Client: A phenylalanine on a target loop, met by binder leucines, marks this site. The target is a viral type-2 restriction enzyme: MVKTMTIDEAAKYLRENGVKISKETLSDGIQAEKLPFGVCIETGRSRVFMIFKRLVDKWLEEREEL

The starting nanobody, numbered sequentially along the chain, is: EVQLVESGGGLVQPGGSLRLSCAASGRTSSILWMGWFRQAPGKGRELVASILTDNGYTYYPDSVEGRFTISRDNAKRMVYLQMNSLRAEDTAVYYCAALRLLPSGKLKWYWGQGTQVTVSS

Consultant: Every structure and binding effect here comes from computation, not experiment. Each design is compared with the reference, the best so far, initially your starting sequence.

Client: Does binding get worse or better with Trp33Lys, in CDR1?

Consultant: Much worse, most likely. The tryptophan rests against target Ile41 and Met50, whereas the lysine design has no reliable pose. A charged chain probably suits that greasy surface poorly.

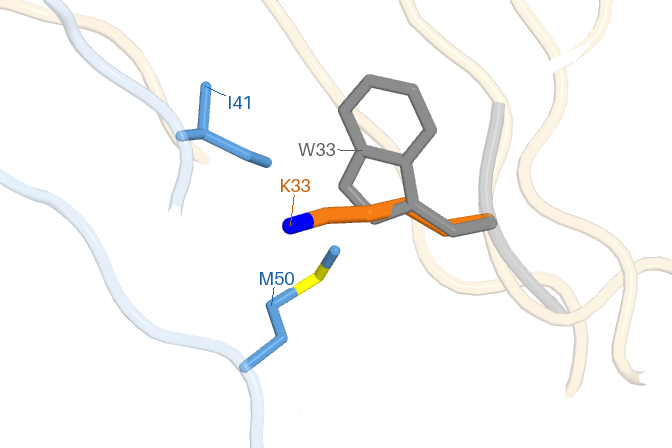
Trp33Lys, laid onto the earlier pose near target Ile41 and Met50, with the old side chain gray, the new orange and target residues blue. Here and below, any dashes link polar atoms that lie close in one sampled model; the discussion ignores those that don't recur across predictions.

Client: Is Leu107Ala, in CDR3, expected to enhance or reduce affinity?

Consultant: It is expected to reduce it greatly. The leucine covers target Gly38, Val39, Phe52 and Leu55, and with alanine no convincing complex emerges. A methyl group seems too small for this hydrophobic patch.

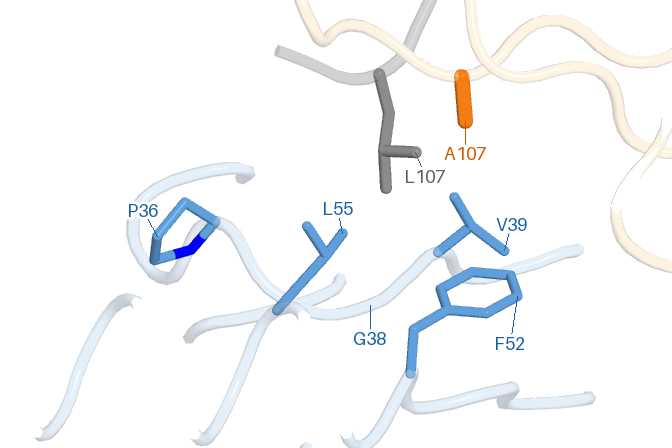
Leu107Ala with target Pro36, Gly38, Val39, Phe52 and Leu55.

Client: Summarise the consequence of Tyr59Trp, in CDR2.

Consultant: Enhanced binding is predicted, so this becomes the reference. The tyrosine only grazes target Val48 and the tryptophan makes no lasting contact here, leaving the gain unexplained.

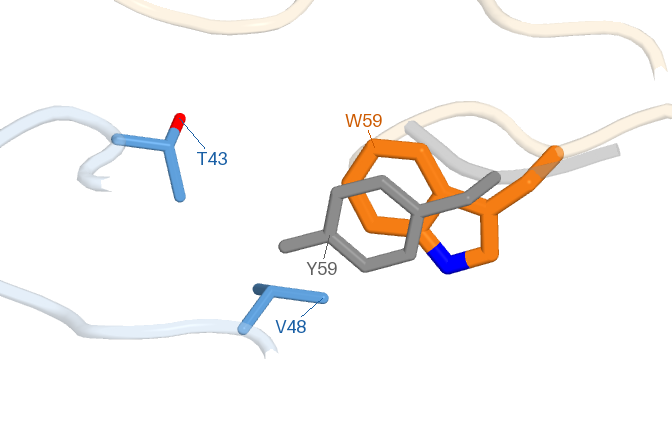
Tyr59Trp with target Thr43 and Val48.

Client: Does the design with Thr53Ser, Gly105Asp and Leu107Phe bind more tightly than the reference?

Consultant: Yes, far more tightly in the prediction, and all three carry forward. In CDR3, Gly105 merely brushes target Pro36 and Lys58, while Asp105 forms a salt bridge with Lys58 and lies against Leu55. Phe107 covers the leucine's patch with a larger, aromatic surface. In CDR2, Ser53 skims target Met1, where threonine had no steady contact. Nearby contacts shift, with binder Asp54 losing its hydrogen bond to target Val2's backbone. This design alone cannot apportion the credit.

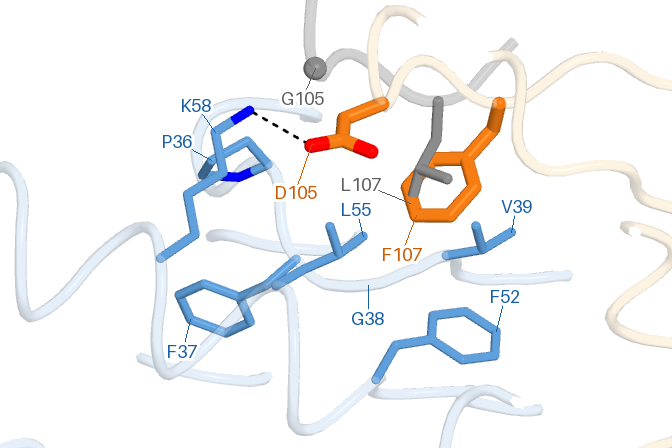
Leu107Phe and Gly105Asp with target residues including Phe52, Leu55 and Lys58.

Client: With Leu32Val, Asp105Ala and Phe107Ile together, is less affinity retained?

Consultant: Yes, less is predicted. Val32, in CDR1, keeps the leucine's contacts with target Val2 and Phe52. Ala105 touches target Lys58 but cannot form the salt bridge, and Ile107 loses target Gly38. Either loss could contribute.

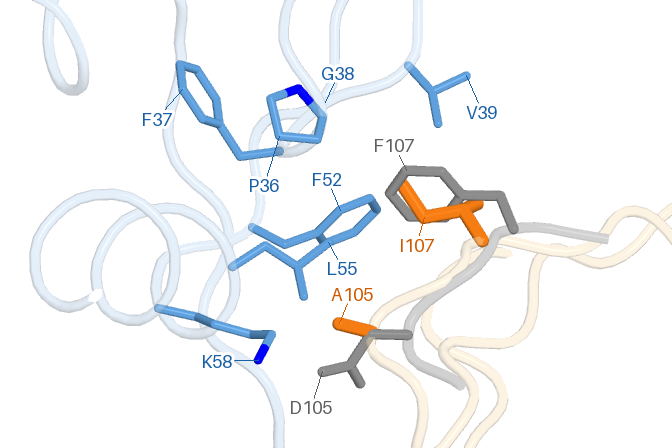
Phe107Ile and Asp105Ala with target residues including Gly38, Phe52 and Lys58.

Client: Is binding worse or better with Asp105Asn?

Consultant: Worse, most likely. Asparagine sits against target Leu55 and Lys58, but the salt bridge is gone. Since the side chains are similar in shape, the negative charge appears to matter.

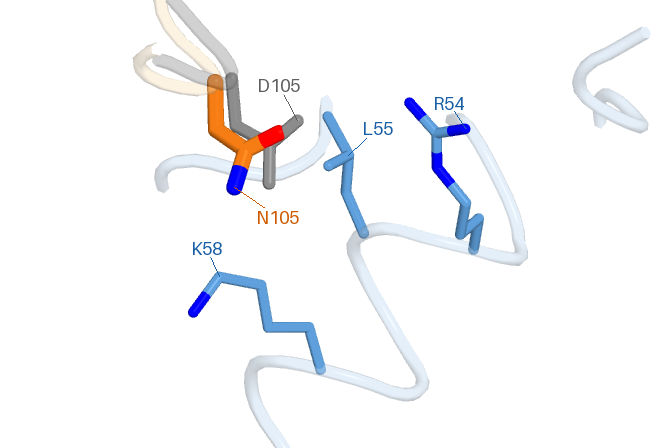
Asp105Asn with target Arg54, Leu55 and Lys58.

Client: Should Phe107Leu enhance or reduce affinity?

Consultant: It is expected to reduce it. Leucine still reaches target Gly38, Phe52 and Leu55 but loses Val39. This isolates the phenylalanine's benefit, which plausibly comes from covering the patch more fully.

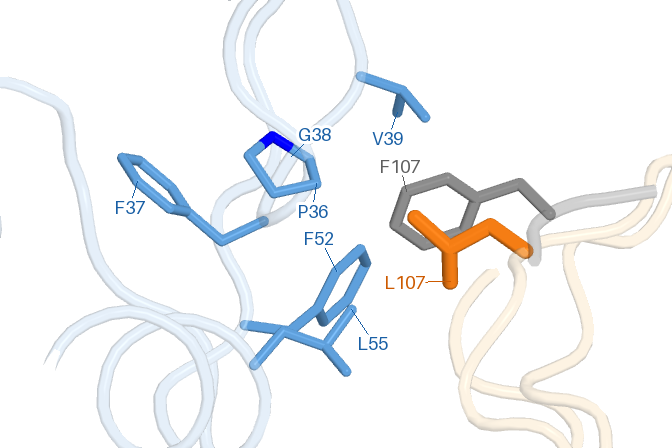
Phe107Leu with target residues including Gly38, Val39, Phe52 and Leu55.

Client: Sum up what Ser29Asp does to binding.

Consultant: It is predicted to be essentially unaltered, so the reference stays. Neither side chain at this CDR1 position makes steady target contact, so the added charge has no evident partner.

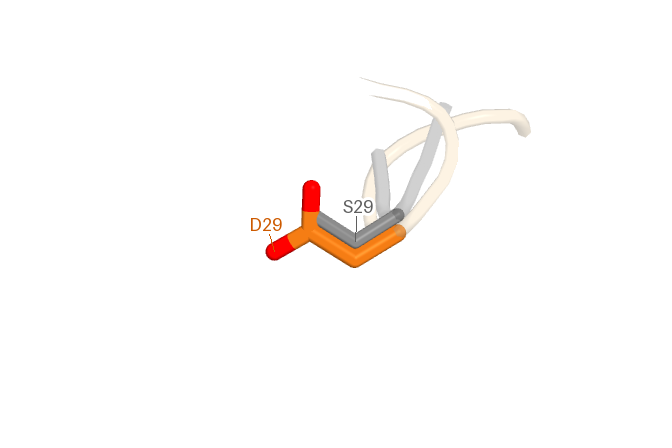
Ser29Asp, with no target residue close enough to draw.

Client: Do Ser53Met, Leu101Asn and Trp109Phe together give tighter binding?

Consultant: No, the predicted binding is far weaker. In the reference, Ser53 skims target Met1, Leu101 in CDR3 grazes target Val2, Arg54 and Leu55, and Trp109, also in CDR3, rests on target Ile41. The edited design has no dependable pose. Shrinking the ring on Ile41 may hurt, but the edits cannot be separated.

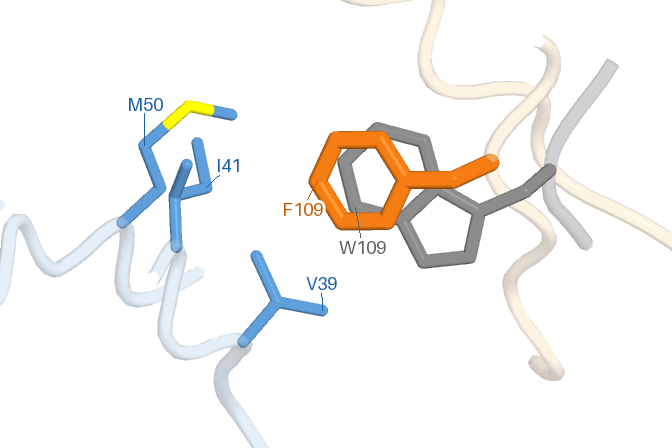
Trp109Phe with target Val39, Ile41 and Met50.

Client: Does Tyr57Asn, in CDR2, retain less affinity than the reference?

Consultant: No, it is predicted to hold more, and becomes the reference. Neither residue touches the target consistently, so direct contacts at this position do not explain the improvement.

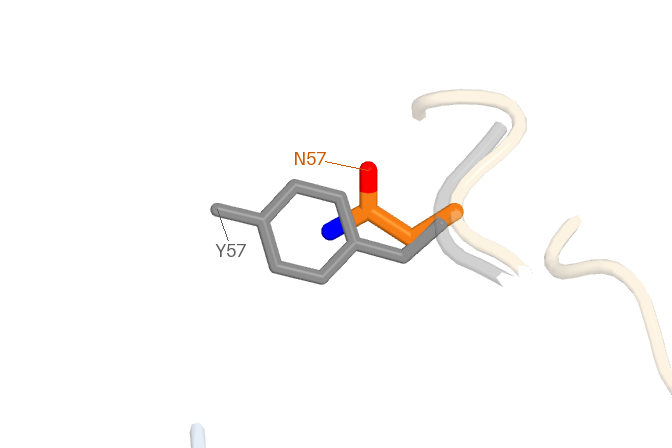
Tyr57Asn, with no target residue near enough to show.

Client: Does Trp33Met make binding worse or better?

Consultant: Worse, most likely. Methionine keeps contact with target Met50 but loses Ile41. Taken with the lysine result, this suggests that hydrophobicity helps, while spanning both residues takes something broad like tryptophan.

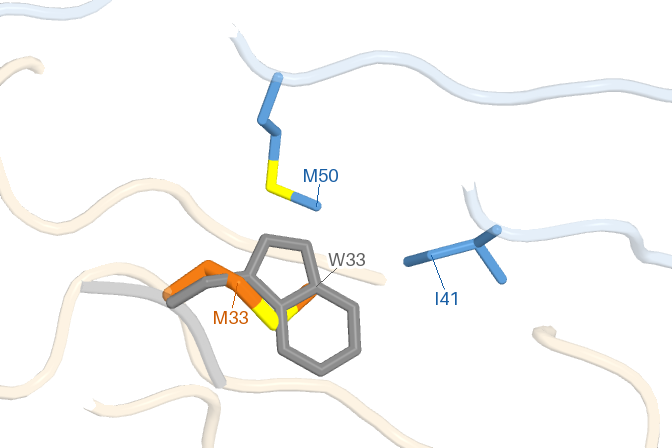
Trp33Met with target Ile41 and Met50.

Client: Is Asp105Thr expected to be enhancing or reducing?

Consultant: Strongly reducing, by the prediction. In the current reference, Asp105 forms salt bridges with both Arg54 and Lys58 on the target helix and lies against Leu55. Threonine only touches Lys58. As with asparagine, losing the charge is the likely cost, perhaps compounded by losing its Leu55 contact.

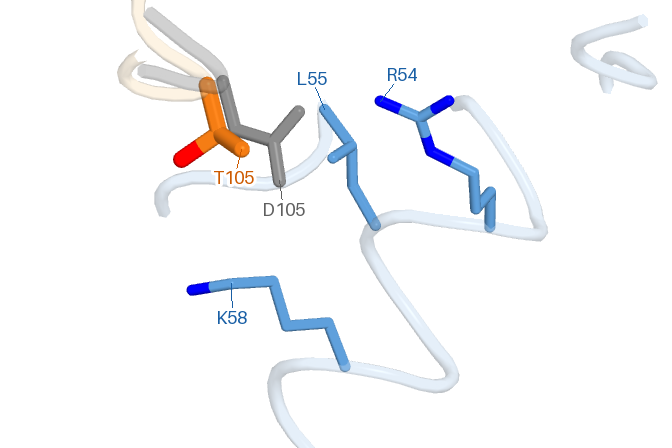
Asp105Thr with target Arg54, Leu55 and Lys58.

Client: Summarise the effect of Asp54Met, Leu101Gln and Trp109Ser together.

Consultant: Greatly reduced binding is predicted, with no trustworthy pose. In the reference, binder Asp54 in CDR2 nestles against target Met1, Lys3 and Thr4, hydrogen bonding to Thr4's side chain and backbone. Methionine is poorly equipped for that. Serine also removes the ring on target Ile41, and glutamine replaces a lightly engaged leucine, so blame stays unassigned.

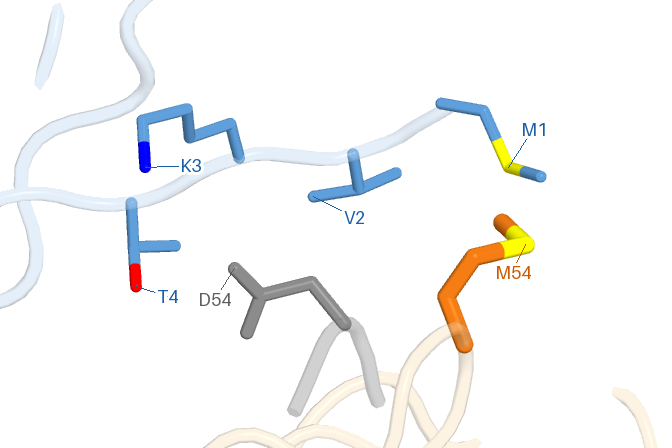
Asp54Met with target Met1, Val2, Lys3 and Thr4.

Client: Does the design with Leu52Ile, Trp59Tyr and Trp109Phe bind more tightly?

Consultant: No, far less tightly, as modelled. In CDR2, Ile52 keeps target Met50 but loses Thr4. Tyr59 retains the contact that Trp59 now has with target Val48 and adds a hydrogen bond to Thr43, while Phe109 touches target Val39 as well as Ile41. However, binder framework residues Phe37 and Leu47 leave Ile41, and Leu47 loses its backbone hydrogen bond to Thr43. The local gains may come at the expense of the framework's seating.

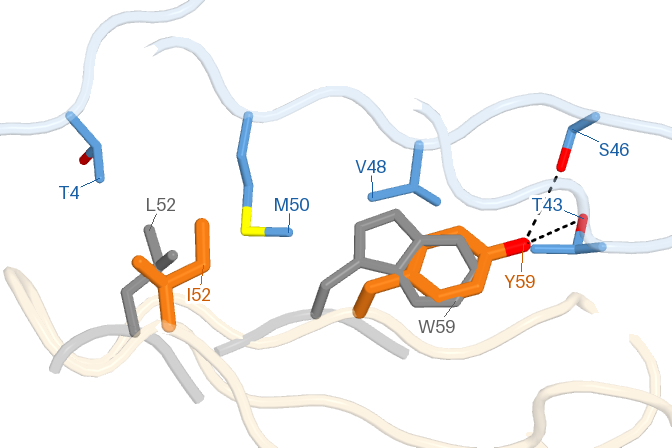
Trp59Tyr and Leu52Ile with target Thr4, Thr43, Ser46, Val48 and Met50.

Client: Does Leu32Val alone retain less affinity?

Consultant: No, it is predicted to retain about the same, and the reference stays. Valine keeps target Phe52 but loses Val2. Binder Leu99 also leaves that phenylalanine, while Leu101 settles against target Val2 and Leu55, possibly compensating. This hints that the earlier loss with Leu32Val came from the accompanying edits.

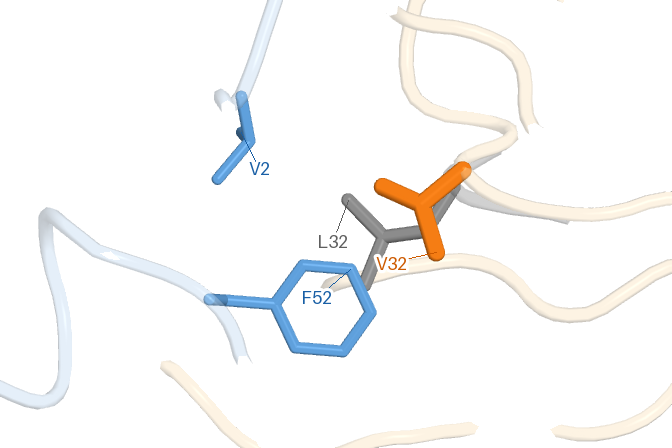
Leu32Val with target Val2 and Phe52.

Client: Is binding worse or better with Asp54Glu, Asp105Gly and Phe107Leu?

Consultant: Much worse, most likely. Glu54 keeps the hydrogen bond to target Thr4's backbone but loses the one to its side chain. Gly105 gives up the salt bridges, and Leu107 misses target Phe37, which Phe107 reaches in this reference. The latter two losses fit the single edits at those positions, while the glutamate's share is unknown.

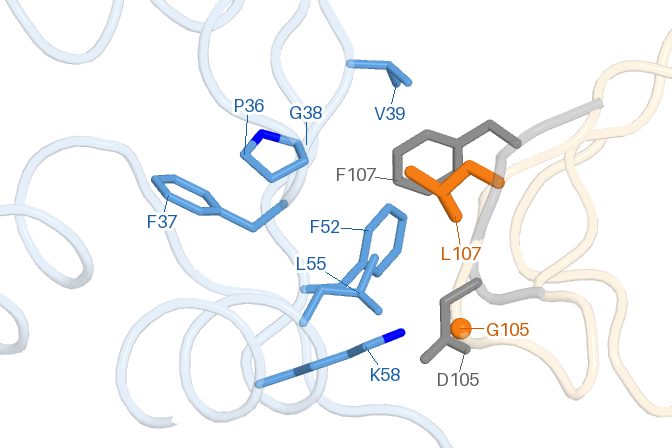
Phe107Leu and Asp105Gly with target residues including Phe37, Phe52, Leu55 and Lys58.

Client: Which design is best overall?

Consultant: The one carrying Thr53Ser, Tyr57Asn, Tyr59Trp, Gly105Asp and Leu107Phe. It has a confidently modelled interface and is predicted to bind far better than the start: EVQLVESGGGLVQPGGSLRLSCAASGRTSSILWMGWFRQAPGKGRELVASILSDNGNTWYPDSVEGRFTISRDNAKRMVYLQMNSLRAEDTAVYYCAALRLLPSDKFKWYWGQGTQVTVSS

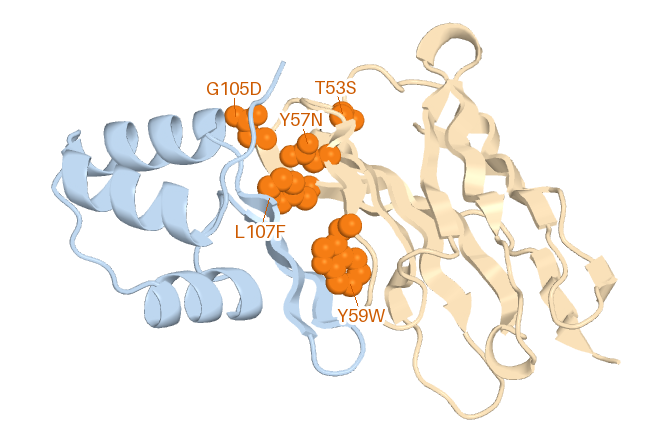
The whole final complex, target pale blue and binder pale orange, with side chains that differ from the start as orange spheres.

Client: What does this target want from a binder?

Consultant: The predictions favor large hydrophobic side chains, with an acid beside them. That means phenylalanine at binder position 107 over the target patch around Phe52, tryptophan at 33 across target Ile41 and Met50, and aspartate at 105 facing target Arg54 and Lys58. Trp59 and Asn57 are also favored, for unclear reasons, while position 29 tolerates aspartate and 32 tolerates valine.

Binder Leu52, Asp54 and Trp109 look worth keeping, though they change only in combinations, as does the framework's contact with target Ile41 and Thr43. The predictions argue against shrinking 33 or 107, putting lysine at 33, or neutralising 105.